# A minibinder against arginine kinase Oct f 2

The starting design is an 83-residue minibinder that rests two helices and its N-terminal loop on the C-terminal phosphagen kinase domain of arginine kinase Oct f 2, from *Amphioctopus fangsiao*.

Target: MIVSTRVRVGRSHDSFGFPPVLKKDDRIKMEQVSVEALKSLDGELAGSYFPLANMSADVQKQLTEDHFLFNDSDRFLKAASGYDDWPIGRGIYFSENKTFLCWVNEEDHLRLISMQKGGNLGEVYKRLVSAINKMEKKLNFAKKDNMGYLTFCPSNLGTTMRASVHIKIPKLSQRSDFKSICDKYNLQARGIHGEHTESVCGVYDISNKRRMGLTEYEAVTEMMRGVNEIIREETNS

Starting binder: MWEPTYEDVEALLKFFLKKRIEDEERAKLEEEGRGFRITLYGDDGEEVTFYINFNEDKGSNALEKFLIDLAELYEIMEDLDLI

In silico complex, binder last:
Amino acid sequence: MIVSTRVRVGRSHDSFGFPPVLKKDDRIKMEQVSVEALKSLDGELAGSYFPLANMSADVQKQLTEDHFLFNDSDRFLKAASGYDDWPIGRGIYFSENKTFLCWVNEEDHLRLISMQKGGNLGEVYKRLVSAINKMEKKLNFAKKDNMGYLTFCPSNLGTTMRASVHIKIPKLSQRSDFKSICDKYNLQARGIHGEHTESVCGVYDISNKRRMGLTEYEAVTEMMRGVNEIIREETNS
Amino acid sequence: MWEPTYEDVEALLKFFLKKRIEDEERAKLEEEGRGFRITLYGDDGEEVTFYINFNEDKGSNALEKFLIDLAELYEIMEDLDLI
């Protein structure tokens, strides 16, 4: 049983330096062009942008309750020099129904995220692709033929894409062959403790490992096949 | 395409290595020629030296090479339990 699905990519503007070396004025300019592109989104992608500076307590509470705020385990955000002029020029865009969001000037220039409750990875991925395509009509993303999209974080090299599902697998997760099933489809599995609640047995975050040597579509397809096998194995356990 | 300078790359490396250099004494960054020497200190006295050459005259190809080198440095740091 899949609880939720998320797909995230990172993107960089091709004419601005990476976040640690951006000057204040350039960070503000990059925010402005990013927000203009985000404001052009329509339909299910239509939403609002919230600067981090002087963000209202109501918005902060909502972001916390929705688990959109960064946690303390983000190793790149813990580096002190990445916080120059913090929080100036940083912010987050949300679609009205919170199925799409975009962080601006956080760890990357842009982090685009599509998500929803339930297990329709195809729908979540298509929404993300639609948002990226619309943004690319207004922005030029840094890309090289052999590397894909360029971002500063080395763990994103390639597609920059992390697709993940939260899934209840109380039976399969106790089997000795659980790891081998994940390895077969290049999946990373991590157990999840309930947020500020008792541990939730058998709830896992399952995500794609591969970002190099394949397309975004191939990575999503591989993940869907793996998640389908995980569901079959849990059902038959 | 953004074309980093030598100063940009130095700042990115300082940002990337800051905690290991300043807080943990598990890394050292030194200028060397047209590049940088990174010394990493693992457990049990392990010492690994990694060298990044940077030629800003190559424009966006210099950025591509730097990101490849940074990914290799990241793998070495994982192997040494520095990240």

The binder's Trp2, Leu12 and Phe15 cover a hydrophobic target patch around Phe18, Pro20, Val21 and Phe152. Helix 2 runs from target Lys144 past Met147 to Pro154. All structures and binding effects here are model predictions, and experiments might show otherwise. Each variant is compared with its parent, the best design so far.

## The hydrophobic face and its rim

Q: What happens with methionine in place of Phe15, tyrosine in place of Leu67 and valine in place of Ile68?

A: The variant ranks far worse. In the parent, these positions contact target residues including Phe152, Phe18 and Met147. The new binder cannot be placed reliably, and no single change can be blamed.

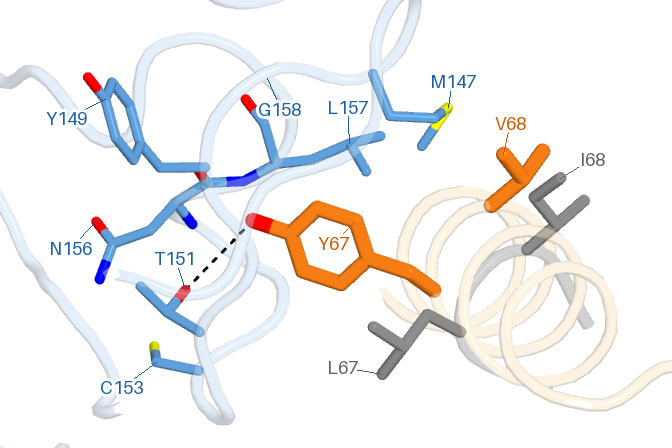
Binder Tyr67 and Val68 near target Met147 and Leu157, with old side chains gray, new ones orange and target residues blue. In every panel, a dashed line is a polar contact in that particular model; the description keeps to bonds found in a majority of the models.

Q: What about tyrosine in place of Met1, lysine in place of Trp2 and tryptophan in place of Phe16?

A: Predicted binding is far weaker, and the pose is uncertain. Losing the binder's Trp2 ring, which lies across target Phe16, Gly17, Phe18 and Val21, is one plausible cause.

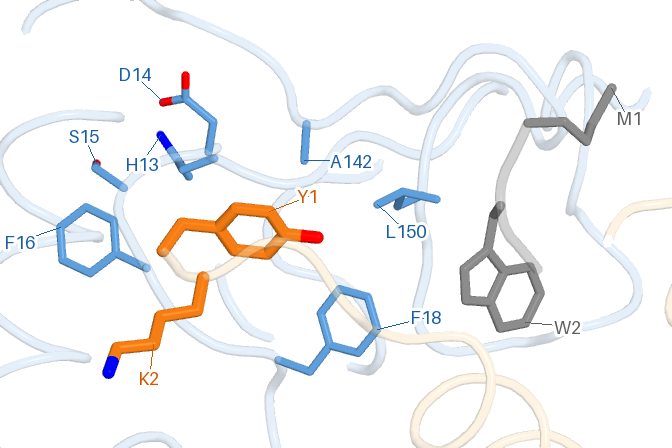
Binder Tyr1 and Lys2 near target Asp14, Phe16 and Phe18, with the parent overlaid.

Q: How do glutamate in place of Asp8, alanine in place of Lys18 and tyrosine in place of Lys19 fare?

A: This variant ranks better and becomes the parent. Neither lysine holds a steady contact, whereas Ala18 meets target Ala79, and Tyr19 lies against target Phe76 and Glu107 with a backbone hydrogen bond to Arg75. The longer Glu8 reaches target Val21 more fully. Together, the added packing may outweigh the loss of hydrogen bonds to target Lys144.

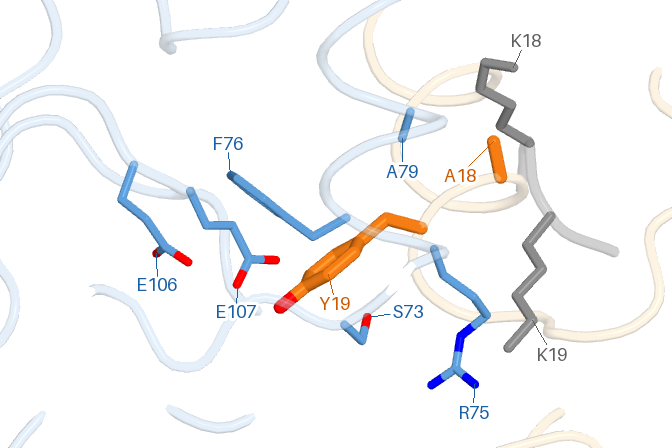
Binder Tyr19 and Ala18 near target Arg75, Phe76, Ala79 and Glu107, with the parent overlaid.

Q: What follows from histidine in place of Met1, phenylalanine in place of Asn61 and valine in place of Leu63?

A: The design scores far below the parent, with no dependable pose. Binder Met1 and Leu63 both touch target Leu150, and Leu63 also meets target Phe18, so the replacements may thin this nonpolar cover.

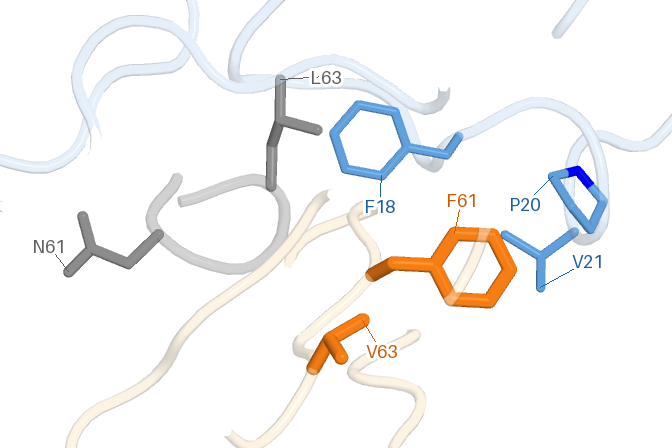
Binder Phe61 and Val63 with target Phe18, Pro20 and Val21, the parent overlaid.

## Helix 1 and its neighbours

Q: What about aspartate in place of Glu8, proline in place of Ala18 and aspartate in place of Arg20?

A: It is predicted to bind far worse, and its placement is unclear. Proline may disrupt helix 1, while Asp20 puts a negative charge where arginine forms a salt bridge with target Glu107.

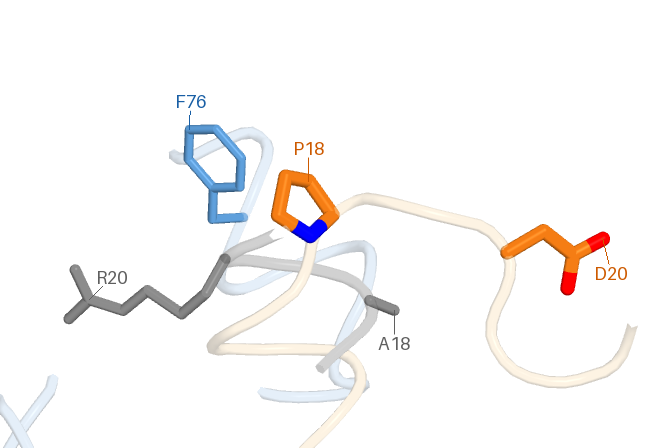
Binder Asp20 and Pro18 with target Phe76, the parent overlaid.

Q: How do leucine in place of Ala11, isoleucine in place of Leu12 and threonine in place of Glu64 compare?

A: The ranking hardly moves, so the parent stays. Leu11 gains packing against target Val21, but Ile12 loses target Phe18 and Pro20, and Thr64 drops a hydrogen bond to target Asn146. Gains and losses may cancel.

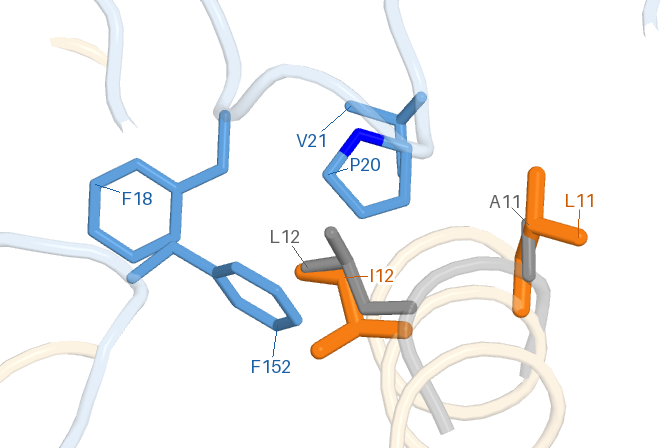
Binder Ile12 and Leu11 with target Phe18, Pro20, Val21 and Phe152.

Q: What comes of glutamine in place of Phe15, tyrosine in place of Ala18 and isoleucine in place of Tyr74?

A: This combination ranks far worse and has no trustworthy pose. The parent's Phe15 nestles among target Pro20, Phe76, Ala79, Tyr83 and Phe152, a site that probably suits polar glutamine poorly.

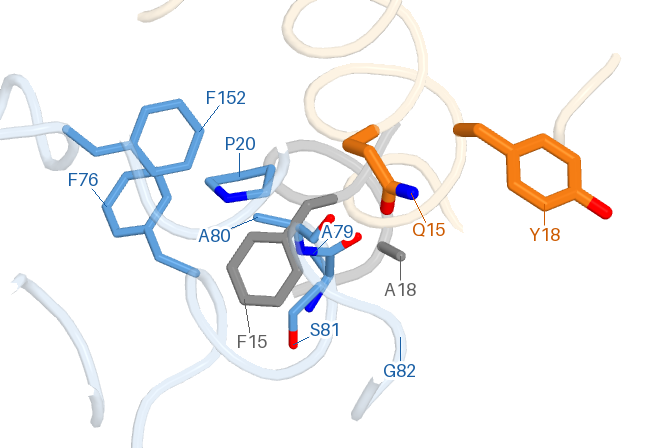
Binder Gln15 and Tyr18 with target Pro20, Phe76, Ala79 and Phe152.

Q: And leucine in place of Phe15, isoleucine in place of Leu70 and lysine in place of Tyr74?

A: It is predicted to bind far more weakly, with its contacts unresolved. Methionine, glutamine and leucine at binder position 15 all accompany large losses. This suggests that the aromatic ring matters, although it is never changed alone.

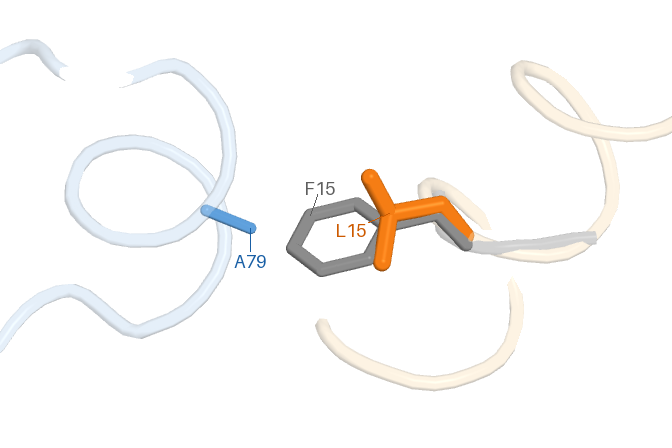
Binder Leu15 with target Ala79, the parent overlaid.

## Helix 2 and the surface around target Met147

Q: What happens with aspartate in place of Glu8, glutamate in place of Asn61 and isoleucine in place of Glu64?

A: The variant scores about level with the parent and is not kept. Ile64 trades the hydrogen bond to target Asn146 for broader packing across Lys144, Met147 and Leu150. The shorter Asp8 only grazes target Val21, and Glu61 makes no lasting contact.

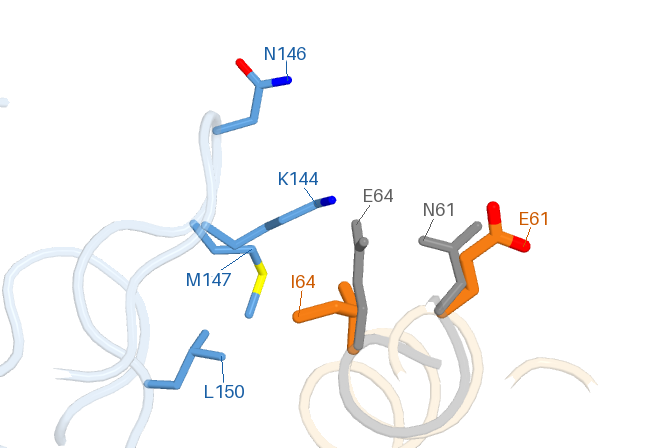
Binder Ile64 and Glu61 with target Lys144, Asn146, Met147 and Leu150.

Q: What about isoleucine in place of Glu64, valine in place of Ala71 and aspartate in place of Glu75?

A: Predicted binding is about the same, and the parent stays. Ile64 packs as before, Val71 meets target Pro154, and Asp75 forms a salt bridge with target Arg211. Contacts lost by binder Met1 and Phe15 may offset these gains.

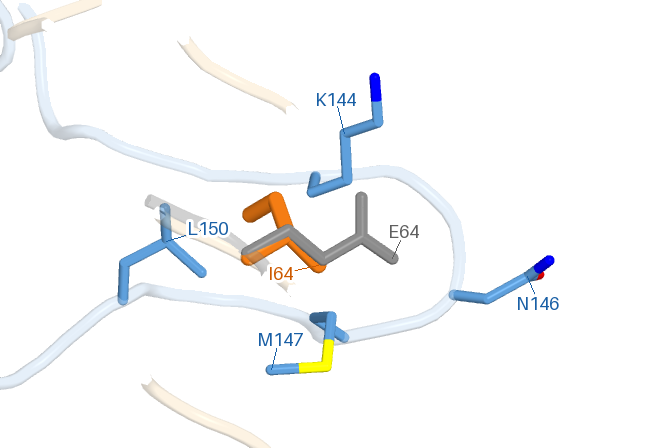
Binder Ile64 with target Lys144, Asn146, Met147 and Leu150.

Q: How do lysine in place of Ala11, phenylalanine in place of Leu63 and isoleucine in place of Glu64 fare?

A: The variant scores slightly above the parent and replaces it. Lys11 rests against target Val21, despite the like charge of nearby target Lys23. Phe63 keeps target Phe18 but loses Leu150, which binder Ile64 now covers. Since Ile64 also appears in level variants, it cannot take sole credit.

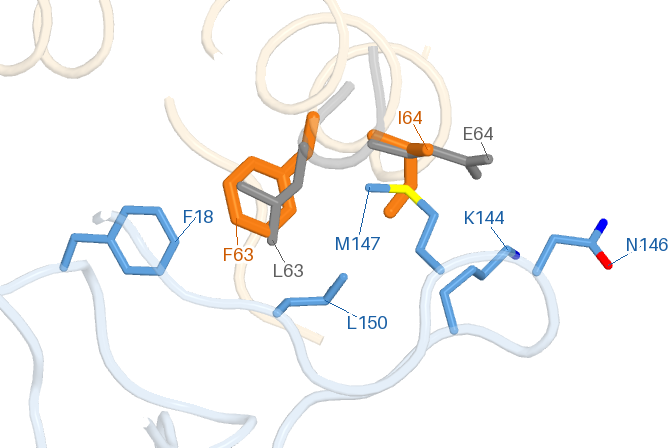
Binder Ile64 and Phe63 with target Phe18, Lys144, Met147 and Leu150.

Q: What follows from aspartate in place of Glu8, aspartate in place of Asn55 and lysine in place of Tyr74?

A: It ranks about the same and is set aside. Asp8 still reaches target Val21, and position 55 remains without a steady contact. Lys74 lies against target Pro154 and hydrogen-bonds to Ser155, so the earlier loss with Lys74 more likely involves binder Leu15 or Ile70.

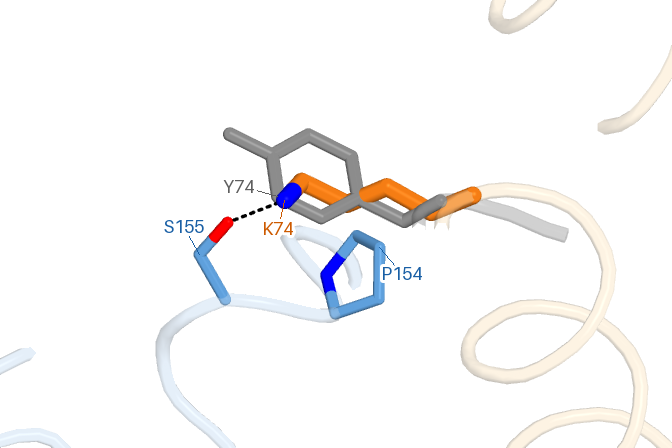
Binder Lys74 with target Pro154 and Ser155.

Q: What comes of glutamate in place of Ser60, leucine in place of Ile68 and aspartate in place of Glu75?

A: Predicted binding barely changes, leaving the parent in place. Glu60 and Asp75 form salt bridges with target Lys144 and Arg211 respectively, and Leu68 keeps target Met147. However, binder Phe15 and Tyr19 both lose target Phe76, perhaps cancelling any benefit.

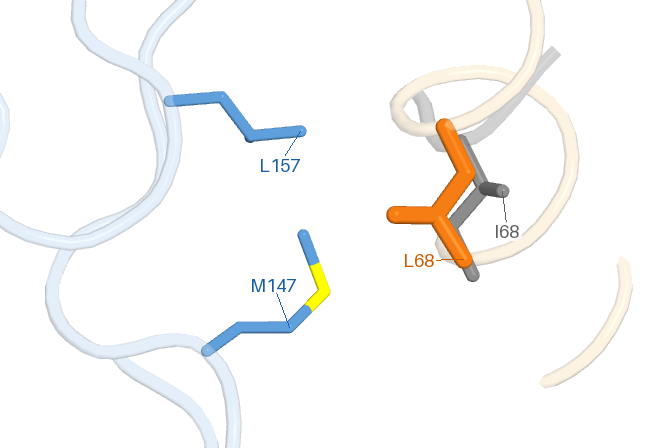
Binder Leu68 with target Met147 and Leu157.

Q: What about serine in place of Thr49, glutamate in place of Ser60 and serine in place of Asp69?

A: This variant is predicted to bind slightly more tightly and is kept. Unlike Ser60, Glu60 pairs with target Lys144, and this time the packing against target Phe76 survives. Neither new serine steadily touches the target, so the salt bridge is a plausible contributor, though indirect effects remain possible.

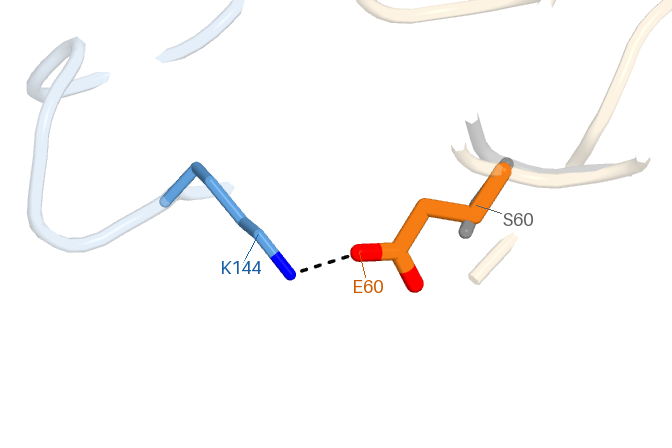
Binder Glu60 with target Lys144.

## The whole interface

That variant is the best overall and ranks far better than the start, with a confidently predicted interface. It carries forward Glu8, Lys11, Ala18, Tyr19, Ser49, Glu60, Phe63, Ile64 and Ser69.

Final binder: MWEPTYEEVEKLLKFFLAYRIEDEERAKLEEEGRGFRITLYGDDGEEVSFYINFNEDKGENAFIKFLISLAELYEIMEDLDLI

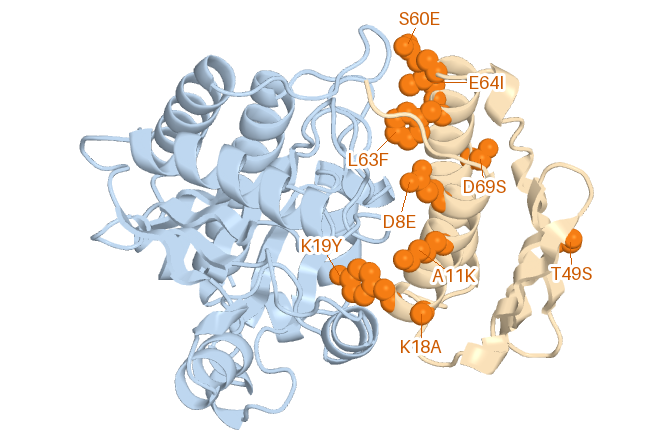
The final complex, with the target pale blue, the binder pale orange and side chains that differ from the start as orange spheres.

The predictions favor a hydrophobic centre: aromatic Trp2 and Phe15, with nonpolar Leu12, Phe16, Phe63, Leu67 and Leu70, covering the target around Phe18, Pro20, Val21 and Phe152. At the edges, they favor a small residue at binder position 18, tyrosine at 19 against target Phe76, and aliphatic side chains at 64 and 68 over target Met147. Binder Arg20 and Glu60 supply opposite charges for target Glu107 and Lys144, while position 74 accepts tyrosine or lysine.

Because the changes come in groups, the cautions are inferences. The predictions argue against removing the binder's rings at 2 or 15, putting proline in helix 1, reversing the charge at 20, or trading central packing for salt bridges at the rim.